Engineer: The binder covers a mostly helical surface, where oily side chains lie among lysines and arginines, on a 4'-phosphopantetheinyl transferase superfamily protein from Sphingobacteriaceae.

The target reads: MEKYAHIHEYDREILLPYSRFFPSNHLIFKTKNTDRKLESLLGLKLLSDLLRKIDSQCQIQDIMYTAEGKPYFRDRNLHISIAHACGMVLVGLGDHSLGLDIEHRQARSPIIPEIHLNKKLLFFTGVENWIKAWVHQEAVLKMFGWGDMNYCQDIIWDSANKGTFADYAFLLQEIEVLPEYYAAKCSLIR

The starting minibinder reads: MSEEEIEDIKEQLKDVAKKVKKVLKKVKKTVKKGPHAKKGKKKLRKLRKELDKLSQKYKELNLLILFVEHDELDDLVEEIFDDAGESYKLINQ

Backbone model:
Amino acid sequence: MEKYAHIHEYDREILLPYSRFFPSNHLIFKTKNTDRKLESLLGLKLLSDLLRKIDSQCQIQDIMYTAEGKPYFRDRNLHISIAHACGMVLVGLGDHSLGLDIEHRQARSPIIPEIHLNKKLLFFTGVENWIKAWVHQEAVLKMFGWGDMNYCQDIIWDSANKGTFADYAFLLQEIEVLPEYYAAKCSLIR
Amino acid sequence: MSEEEIEDIKEQLKDVAKKVKKVLKKVKKTVKKGPHAKKGKKKLRKLRKELDKLSQKYKELNLLILFVEHDELDDLVEEIFDDAGESYKLINQ
Repeated sequence: MEKYAHIHEYDREILLPYSRFFPSNHLIFKTKNTDRKLESLLGLKLLSDLLRKIDSQCQIQDIMYTAEGKPYFRDRNLHISIAHACGMVLVGLGDHSLGLDIEHRQARSPIIPEIHLNKKLLFFTGVENWIKAWVHQEAVLKMFGWGDMNYCQDIIWDSANKGTFADYAFLLQEIEVLPEYYAAKCSLIR
Repeated sequence: MSEEEIEDIKEQLKDVAKKVKKVLKKVKKTVKKGPHAKKGKKKLRKLRKELDKLSQKYKELNLLILFVEHDELDDLVEEIFDDAGESYKLINQ
């Protein structure tokens, strides 16, 4: 189950209370980028909304963080993914592992060298659609918990939305947030 | 936020920064003596409890200024964040 919103949809007063649920070592307390602060706060608000929507026994105050800063719940059957870009925040909550990514279609990355994008994925999307390829690839890597770009060439793509990684079959679902964004959810097949 | 409120928060952050830096120095000294010493483990646990209190105070102050743009506050926040982070890393090794 997914939910998304833009940081401008909410007054800061509505978002600010979620700051109490971050650990003191979270980047929200160091970053000087106001939009990044708002994106982080909105991520927890949307997660709280999803918890209520599924009538979960977990509440937002039960959130925990790994040493690397990744959010989780103690209930191992409750999986989270949070992604944000350019003021948009996308949150997923489910009973299976998932990965989410979102990027603005006009995103300016200083460099996306060929080594950072899977060659077969680029063939399926077309090189001119490299931001879409990036979103799909990042969603897969996030689901498997591998943030290292070195693994991107190990993903086996059957199409822009389907493939195999580490002997697991995966499926991507494109999420339509706003026309200006690419967003996708990765989940396992069998 | 008034200038008086900002100055009060700045003084409290300075106090937290000094205390966190003192904790970091004690953690470094304790770890340097050896990770297997019985007294070392007890001291690190005490230092961790102190660090937890300072981190909570830091968080409370930071919540008041979360959206305030102020160079001196930003510098203090960064110093505390970095020193506390290093202290936790050394304690948890």

Analyst: All structures and changes in binding here are predictions, not measurements. The binder meets that surface with its second helix, its third helix and the loop between them.

Engineer: What does Phe81Asp do in the binder's third helix?

Analyst: It is predicted to be very damaging. Phe81 rests against the target's Asn25, His26, Leu27 and Lys30, whereas the aspartate variant has no reliable placement. A short, charged side chain probably cannot replace that broad, nonpolar ring.

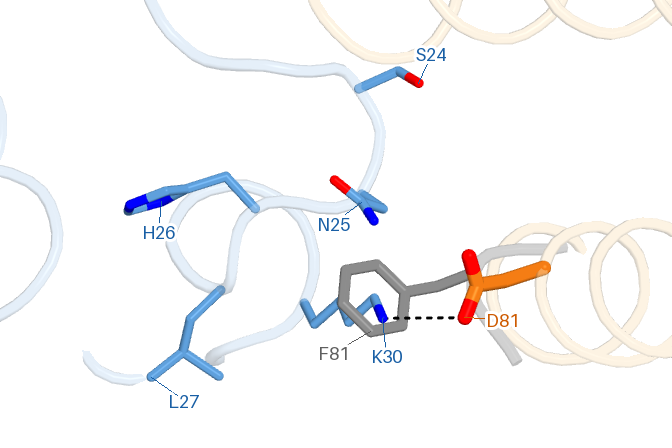
Phe81Asp near the target's Asn25, His26, Leu27 and Lys30, with the old side chain gray, the new one orange and target residues blue. Here and below, any dashes link polar atoms that lie close in one sampled model; the text follows the consensus of the predictions, so the two can differ.

Engineer: And Glu69Asn/Glu78Trp/Phe81Leu, across the loop and third helix?

Analyst: Predicted affinity is much lower, and the binder's position becomes uncertain. Originally, Glu69 grazes the target's Thr34 and Glu78 lies against its Lys30. Losing acidic groups or the ring at 81 could matter, but the swaps cannot be separated.

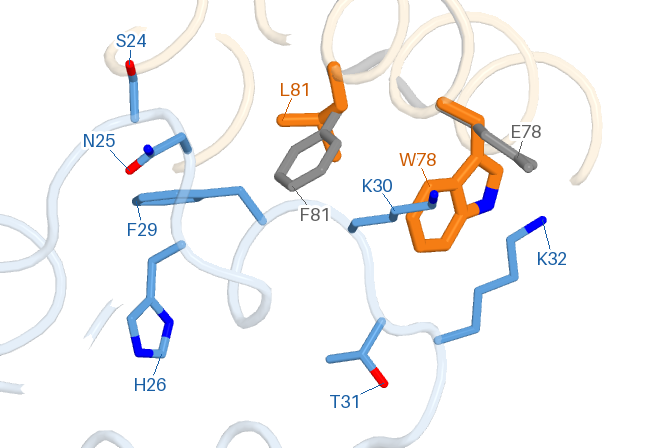
Glu78Trp/Phe81Leu overlaid on the earlier pose, near the target's His26, Lys30 and Lys32.

Engineer: What about Asn62Ala in the second helix?

Analyst: That is expected to help greatly, and it becomes the running best. Asn62 touches the target's Phe29 and hydrogen-bonds to its backbone; alanine keeps only the touch. The binder's Tyr58 also loses its bond to that backbone and gains contact with the target's Ser24. A small, helix-friendly methyl group may suit Phe29 well enough to outweigh the lost bonds.

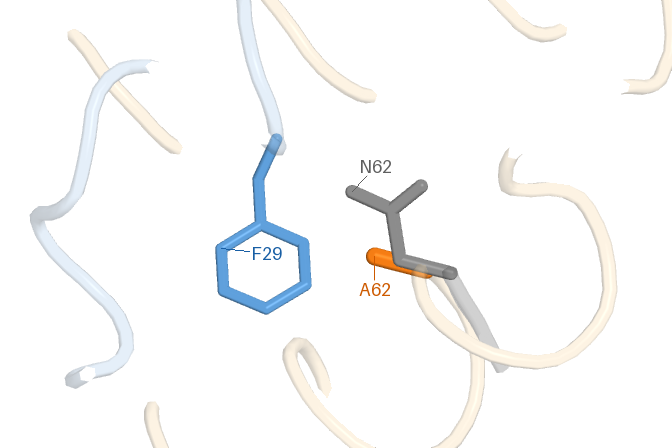
Asn62Ala beside the target's Phe29.

Engineer: With Ala62 in place, how does Gln56Arg fare?

Analyst: It is predicted to be harmless but brings no gain, so Gln56 stays. Neither side chain keeps contact with the target, which probably explains why the added charge matters little.

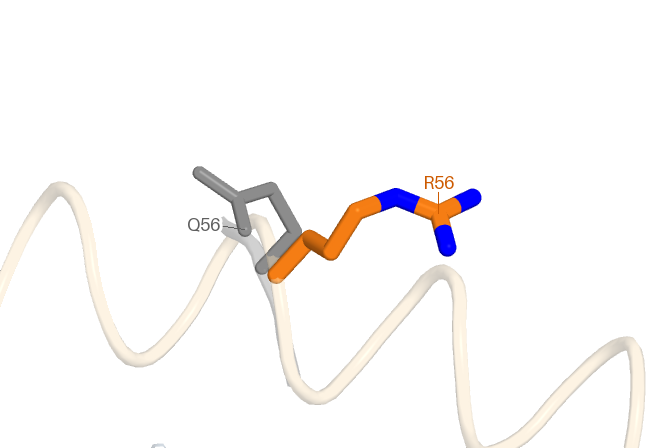
Gln56Arg, with no target residue close enough to draw.

Engineer: What happens with Phe67Thr in the loop?

Analyst: Predicted affinity falls sharply. Phe67 sits among the target's Arg12, Leu16, Thr34, Lys37, Leu38 and Leu41, while the threonine variant cannot be placed with confidence. Leucines and the carbon stems of basic residues offer an oily surface that threonine is probably too small to cover.

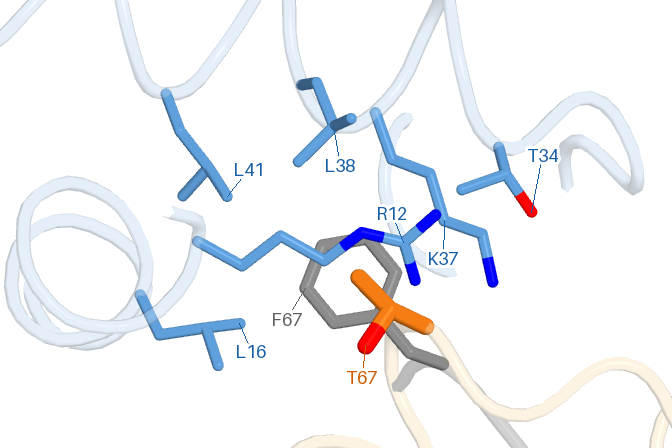
Phe67Thr among the target's Arg12, Leu16, Leu38 and Leu41.

Engineer: And Glu69Met, further along the loop?

Analyst: It is predicted to be very harmful. Glu69 only brushes the target's Thr34, and methionine makes no lasting contact. So small a change in contacts does not explain the loss.

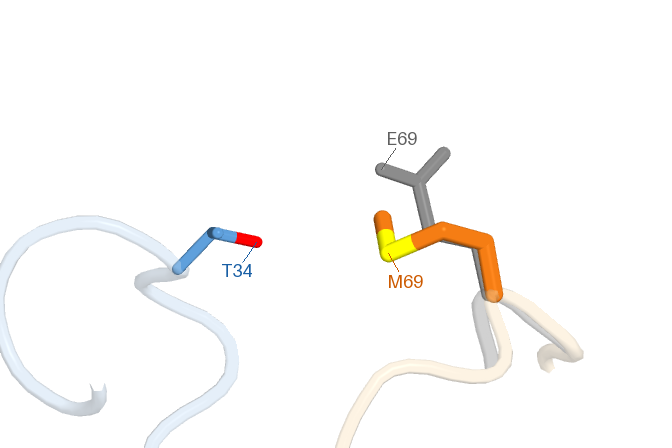
Glu69Met near the target's Thr34.

Engineer: How about something small and polar there, Glu69Ser?

Analyst: That is also expected to hurt badly, so Glu69 stays. The light touch on Thr34 gives way to an uncertain binding arrangement. Both replacements remove a negative charge, so glutamate may complement this basic surface or support the loop's shape.

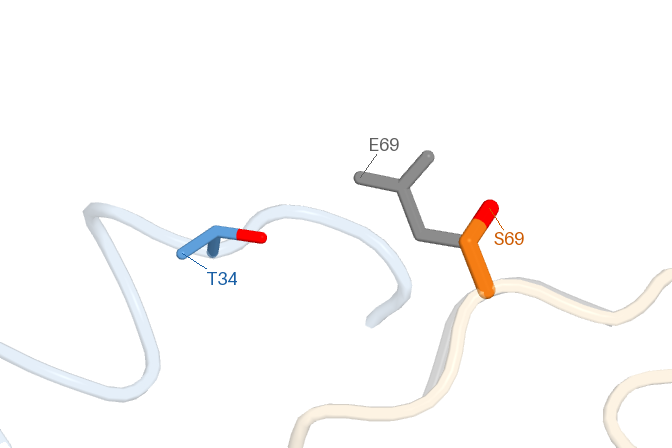
Glu69Ser overlaid on the earlier pose, near the target's Thr34.

Engineer: Back in the second helix, what does Tyr58Phe do?

Analyst: It is predicted to be advantageous and joins Ala62 in the running best. Without its hydroxyl, the ring trades contact with the target's Ser24 for Phe29. Tyrosine had already lost its backbone hydrogen bond, so a purely nonpolar ring plausibly makes the better neighbour for Phe29.

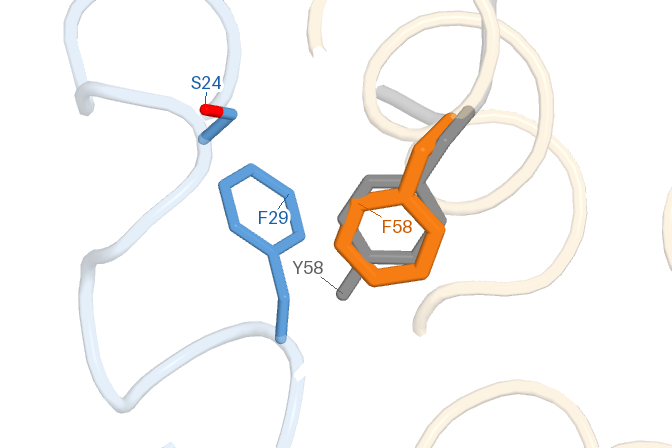
Tyr58Phe with the target's Ser24 and Phe29.

Engineer: What comes of Leu63Arg/Phe67Asn/Phe81Glu?

Analyst: Predicted affinity is far lower, with no dependable pose. Leu63 normally meets the target's Ser19 and Phe29, while Phe67 and Phe81 cover their own patches. Making all of them polar or charged probably strips away oily contact, though no single swap can be blamed.

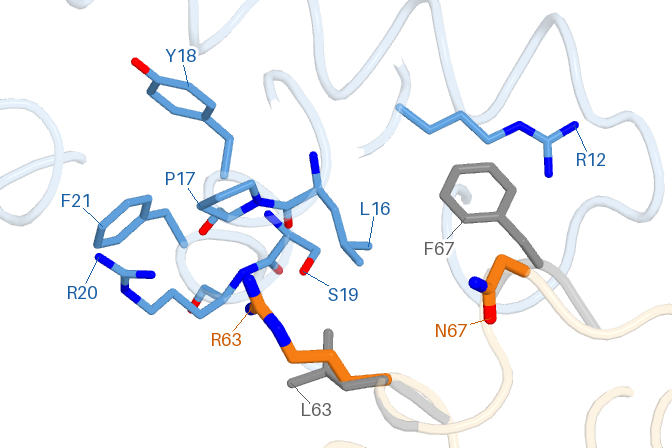
Leu63Arg/Phe67Asn overlaid on the earlier pose, near the target's Arg12, Leu16, Ser19 and Arg20.

Engineer: And Leu63Ile/Asp83Asn/Tyr88Arg, in the second and third helices?

Analyst: Together they are predicted to be helpful, and all enter the running best. Ile63 keeps the target's Ser19 and Phe29 and adds Arg20, while the binder's Leu66 regains contact with Leu16. Position 83 stays off the target, and Arg88 skims Ser24, where tyrosine had no lasting contact. Isoleucine's branching may fit better, but the credit belongs to the set.

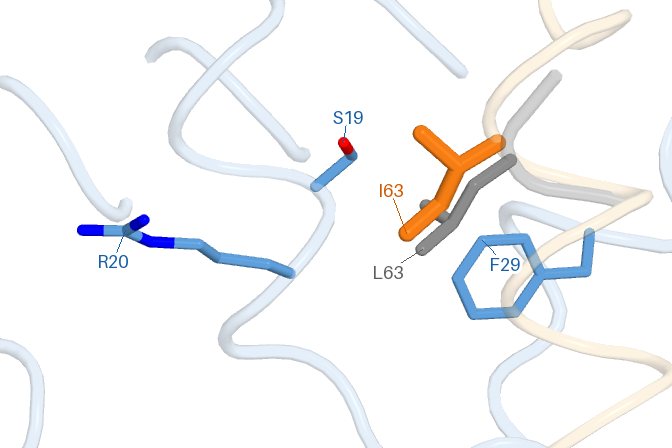
Leu63Ile with the target's Ser19, Arg20 and Phe29.

Engineer: How does Phe67His/Phe81Trp/Asp82Trp compare with that?

Analyst: It is predicted to be severely damaging, and no trustworthy pose emerges. Both phenylalanines are replaced, and Asp82 can no longer form its salt bridge with the target's Lys30. Histidine's polarity, the tryptophans' bulk or the lost charge could each contribute.

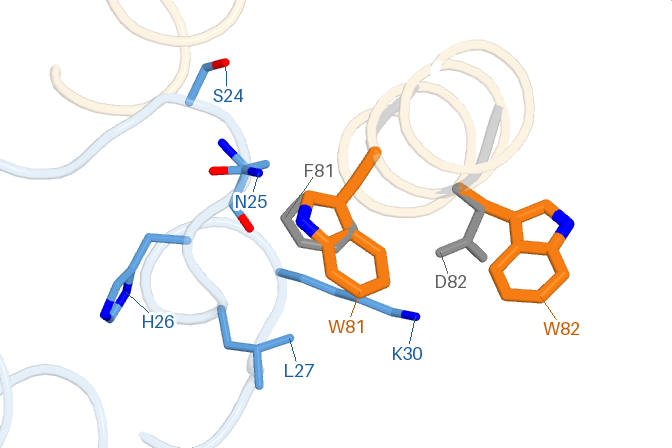
Phe81Trp/Asp82Trp overlaid on the earlier pose, near the target's His26, Leu27 and Lys30.

Engineer: What about Leu66Lys in the loop?

Analyst: Expect it to hurt a great deal. Leu66 nestles against the target's Leu16, Ile28, Phe29 and Lys37, with a backbone hydrogen bond to Lys37. The lysine variant's placement is doubtful, perhaps because it brings a positive charge into an oily spot beside another lysine.

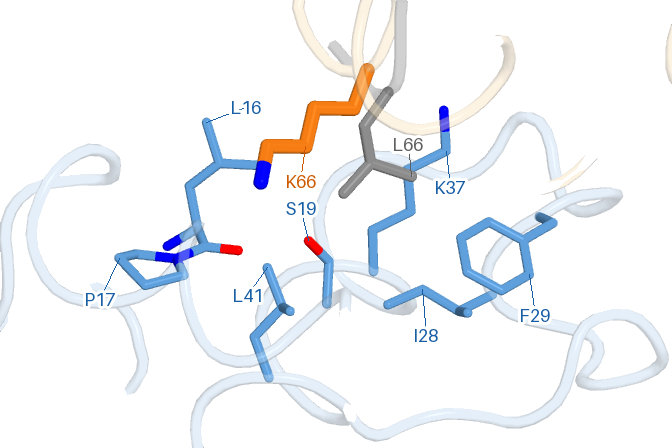
Leu66Lys overlaid on the earlier pose, among the target's Leu16, Ile28, Phe29 and Lys37.

Engineer: And its neighbour, with Phe67Tyr?

Analyst: That is predicted to be tolerated, without displacing the running best. Tyrosine keeps the target's Arg12, Leu16, Leu38 and Leu41 and adds a hydrogen bond to the Arg12 backbone, but loses Thr34 and Lys37. The gain and losses seem to cancel.

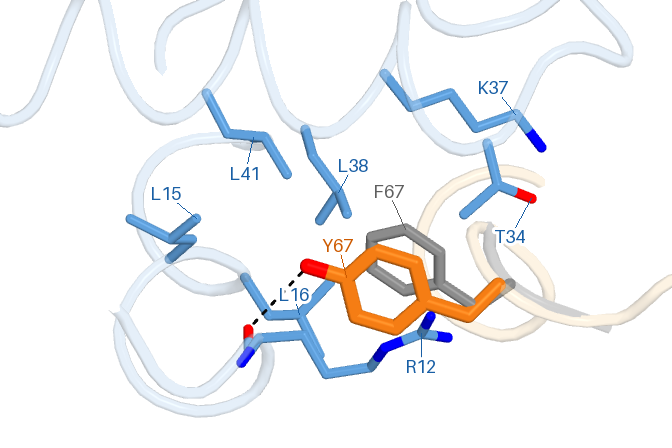
Phe67Tyr among the target's Arg12, Leu16, Leu38 and Leu41.

Engineer: What does Phe67Gln give?

Analyst: Predicted affinity is lower. Glutamine still reaches the target's Arg12 and Leu16 but loses the rest of the patch, including Leu38 and Leu41. A flexible polar chain appears a poor substitute for a flat ring.

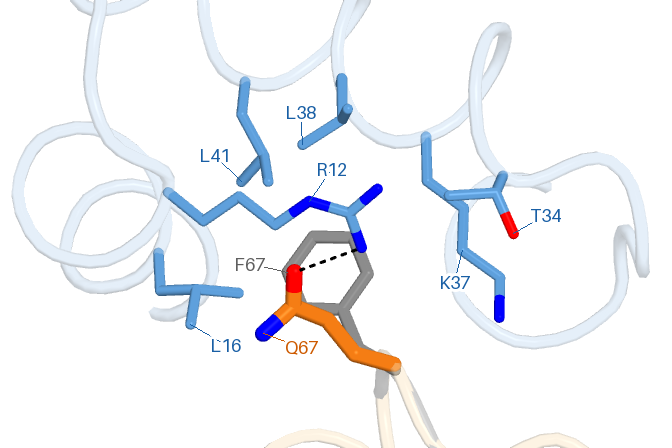
Phe67Gln with the target's Arg12, Leu16, Leu38 and Leu41.

Engineer: And removing that side chain, with Phe67Gly?

Analyst: It is predicted to be harmful, so Phe67 stays. Glycine only grazes the target's Arg12 and Leu16. The binder's Leu66 trades Phe29 for Leu41, and Glu78 gains a salt bridge to Lys32 as Asp74 loses touch with it. These shifts apparently cannot replace the ring, and the contacts leave unclear why threonine fares worse still.

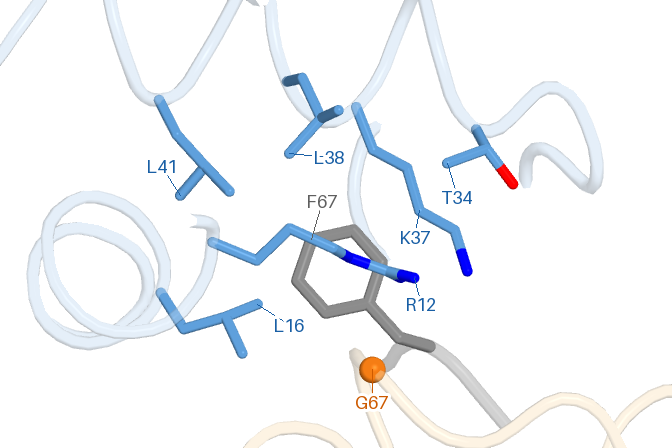
Phe67Gly with the target's Arg12, Leu16, Leu38 and Leu41.

Engineer: How does Arg88His do, late in the third helix?

Analyst: Predicted affinity is about unchanged, and Arg88 remains. Histidine gives up arginine's faint contact with the target's Ser24, suggesting that this contact contributes little.

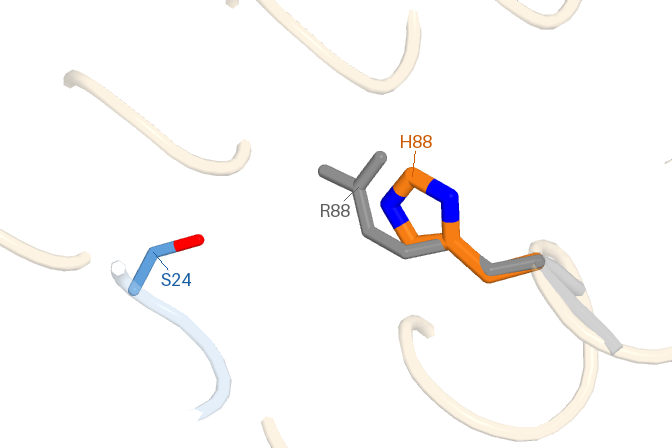
Arg88His near the target's Ser24.

Engineer: What about Lys59Glu/Leu66Arg/Phe81Tyr?

Analyst: That is expected to hurt severely, leaving the pose unresolved. The binder's Lys59 normally hydrogen-bonds to the backbones of the target's Arg20 and Phe22 and lies against Arg20, Ser24 and Phe29. Glutamate's side chain cannot donate those bonds, arginine charges the oily spot at 66, and tyrosine adds a hydroxyl at 81. Their separate costs are unknown.

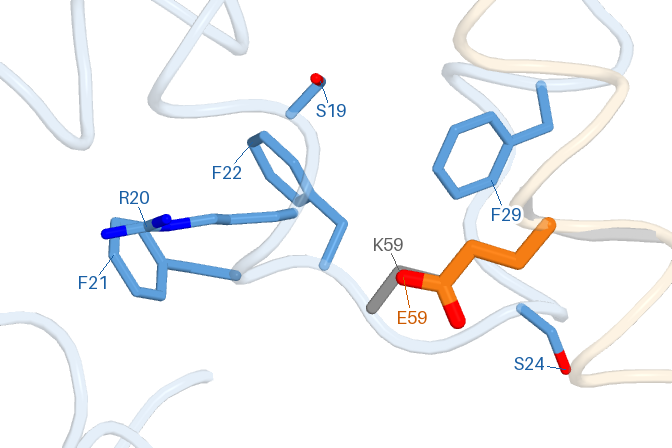
Lys59Glu overlaid on the earlier pose, near the target's Arg20, Phe22, Ser24 and Phe29.

Engineer: And Phe58Val/Ile63Thr/Leu66Tyr?

Analyst: The combination is predicted to be very damaging. Val58 loses the target's Phe29, and Thr63 only brushes Leu16, Ser19 and Phe29. Tyr66 gains Ser19, Phe22 and Leu41 but loses Ile28. The binder's Phe67 also slips from Thr34 and Lys37, and Phe81 trades His26 for Phe29. Thinner coverage from the second helix may be the cause, or the larger ring may unsettle its neighbours.

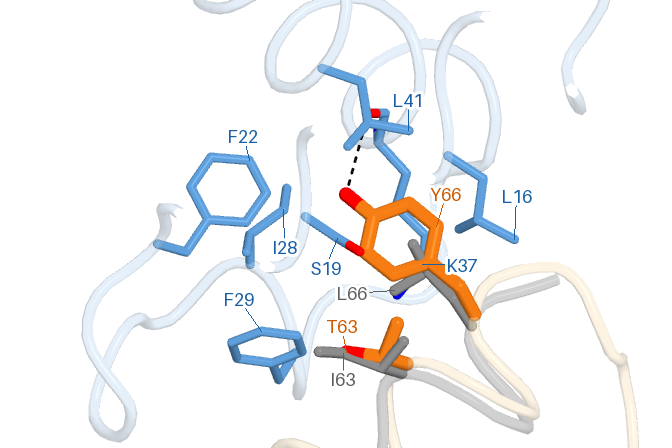
Ile63Thr/Leu66Tyr among the target's Leu16, Ser19, Phe22, Phe29 and Lys37.

Engineer: Which design comes out best overall?

Analyst: The one carrying Tyr58Phe/Asn62Ala/Leu63Ile/Asp83Asn/Tyr88Arg, with a confidently modelled interface and much higher predicted affinity than the start.

Its sequence is: MSEEEIEDIKEQLKDVAKKVKKVLKKVKKTVKKGPHAKKGKKKLRKLRKELDKLSQKFKELAILILFVEHDELDDLVEEIFDNAGESRKLINQ

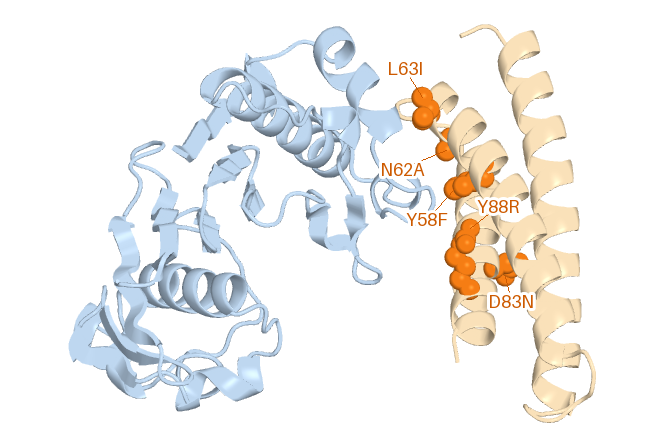
The final complex, with the target pale blue, the binder pale orange and the side chains that differ from the start as orange spheres.

Engineer: So what does this target want from a binder?

Analyst: The predictions favor nonpolar side chains around the target's Phe29: phenylalanine at binder position 58, a small alanine at 62, isoleucine at 63 and leucine at 66. The support for isoleucine comes only from a combined round. They also favor phenylalanine or tyrosine at 67, against the target's leucines, and phenylalanine at 81, beside His26 and Leu27.

Around these, the best design keeps Lys59 for backbone hydrogen bonds, and Asp74, Glu78 and Asp82 facing the target's Lys30 and Lys32, though none is changed alone. Glu69 is worth keeping despite its scant contact, while 56 and 88 look more forgiving. The predictions argue against a positive charge at 66, a negative one at 81, and small or nonaromatic polar residues at 67.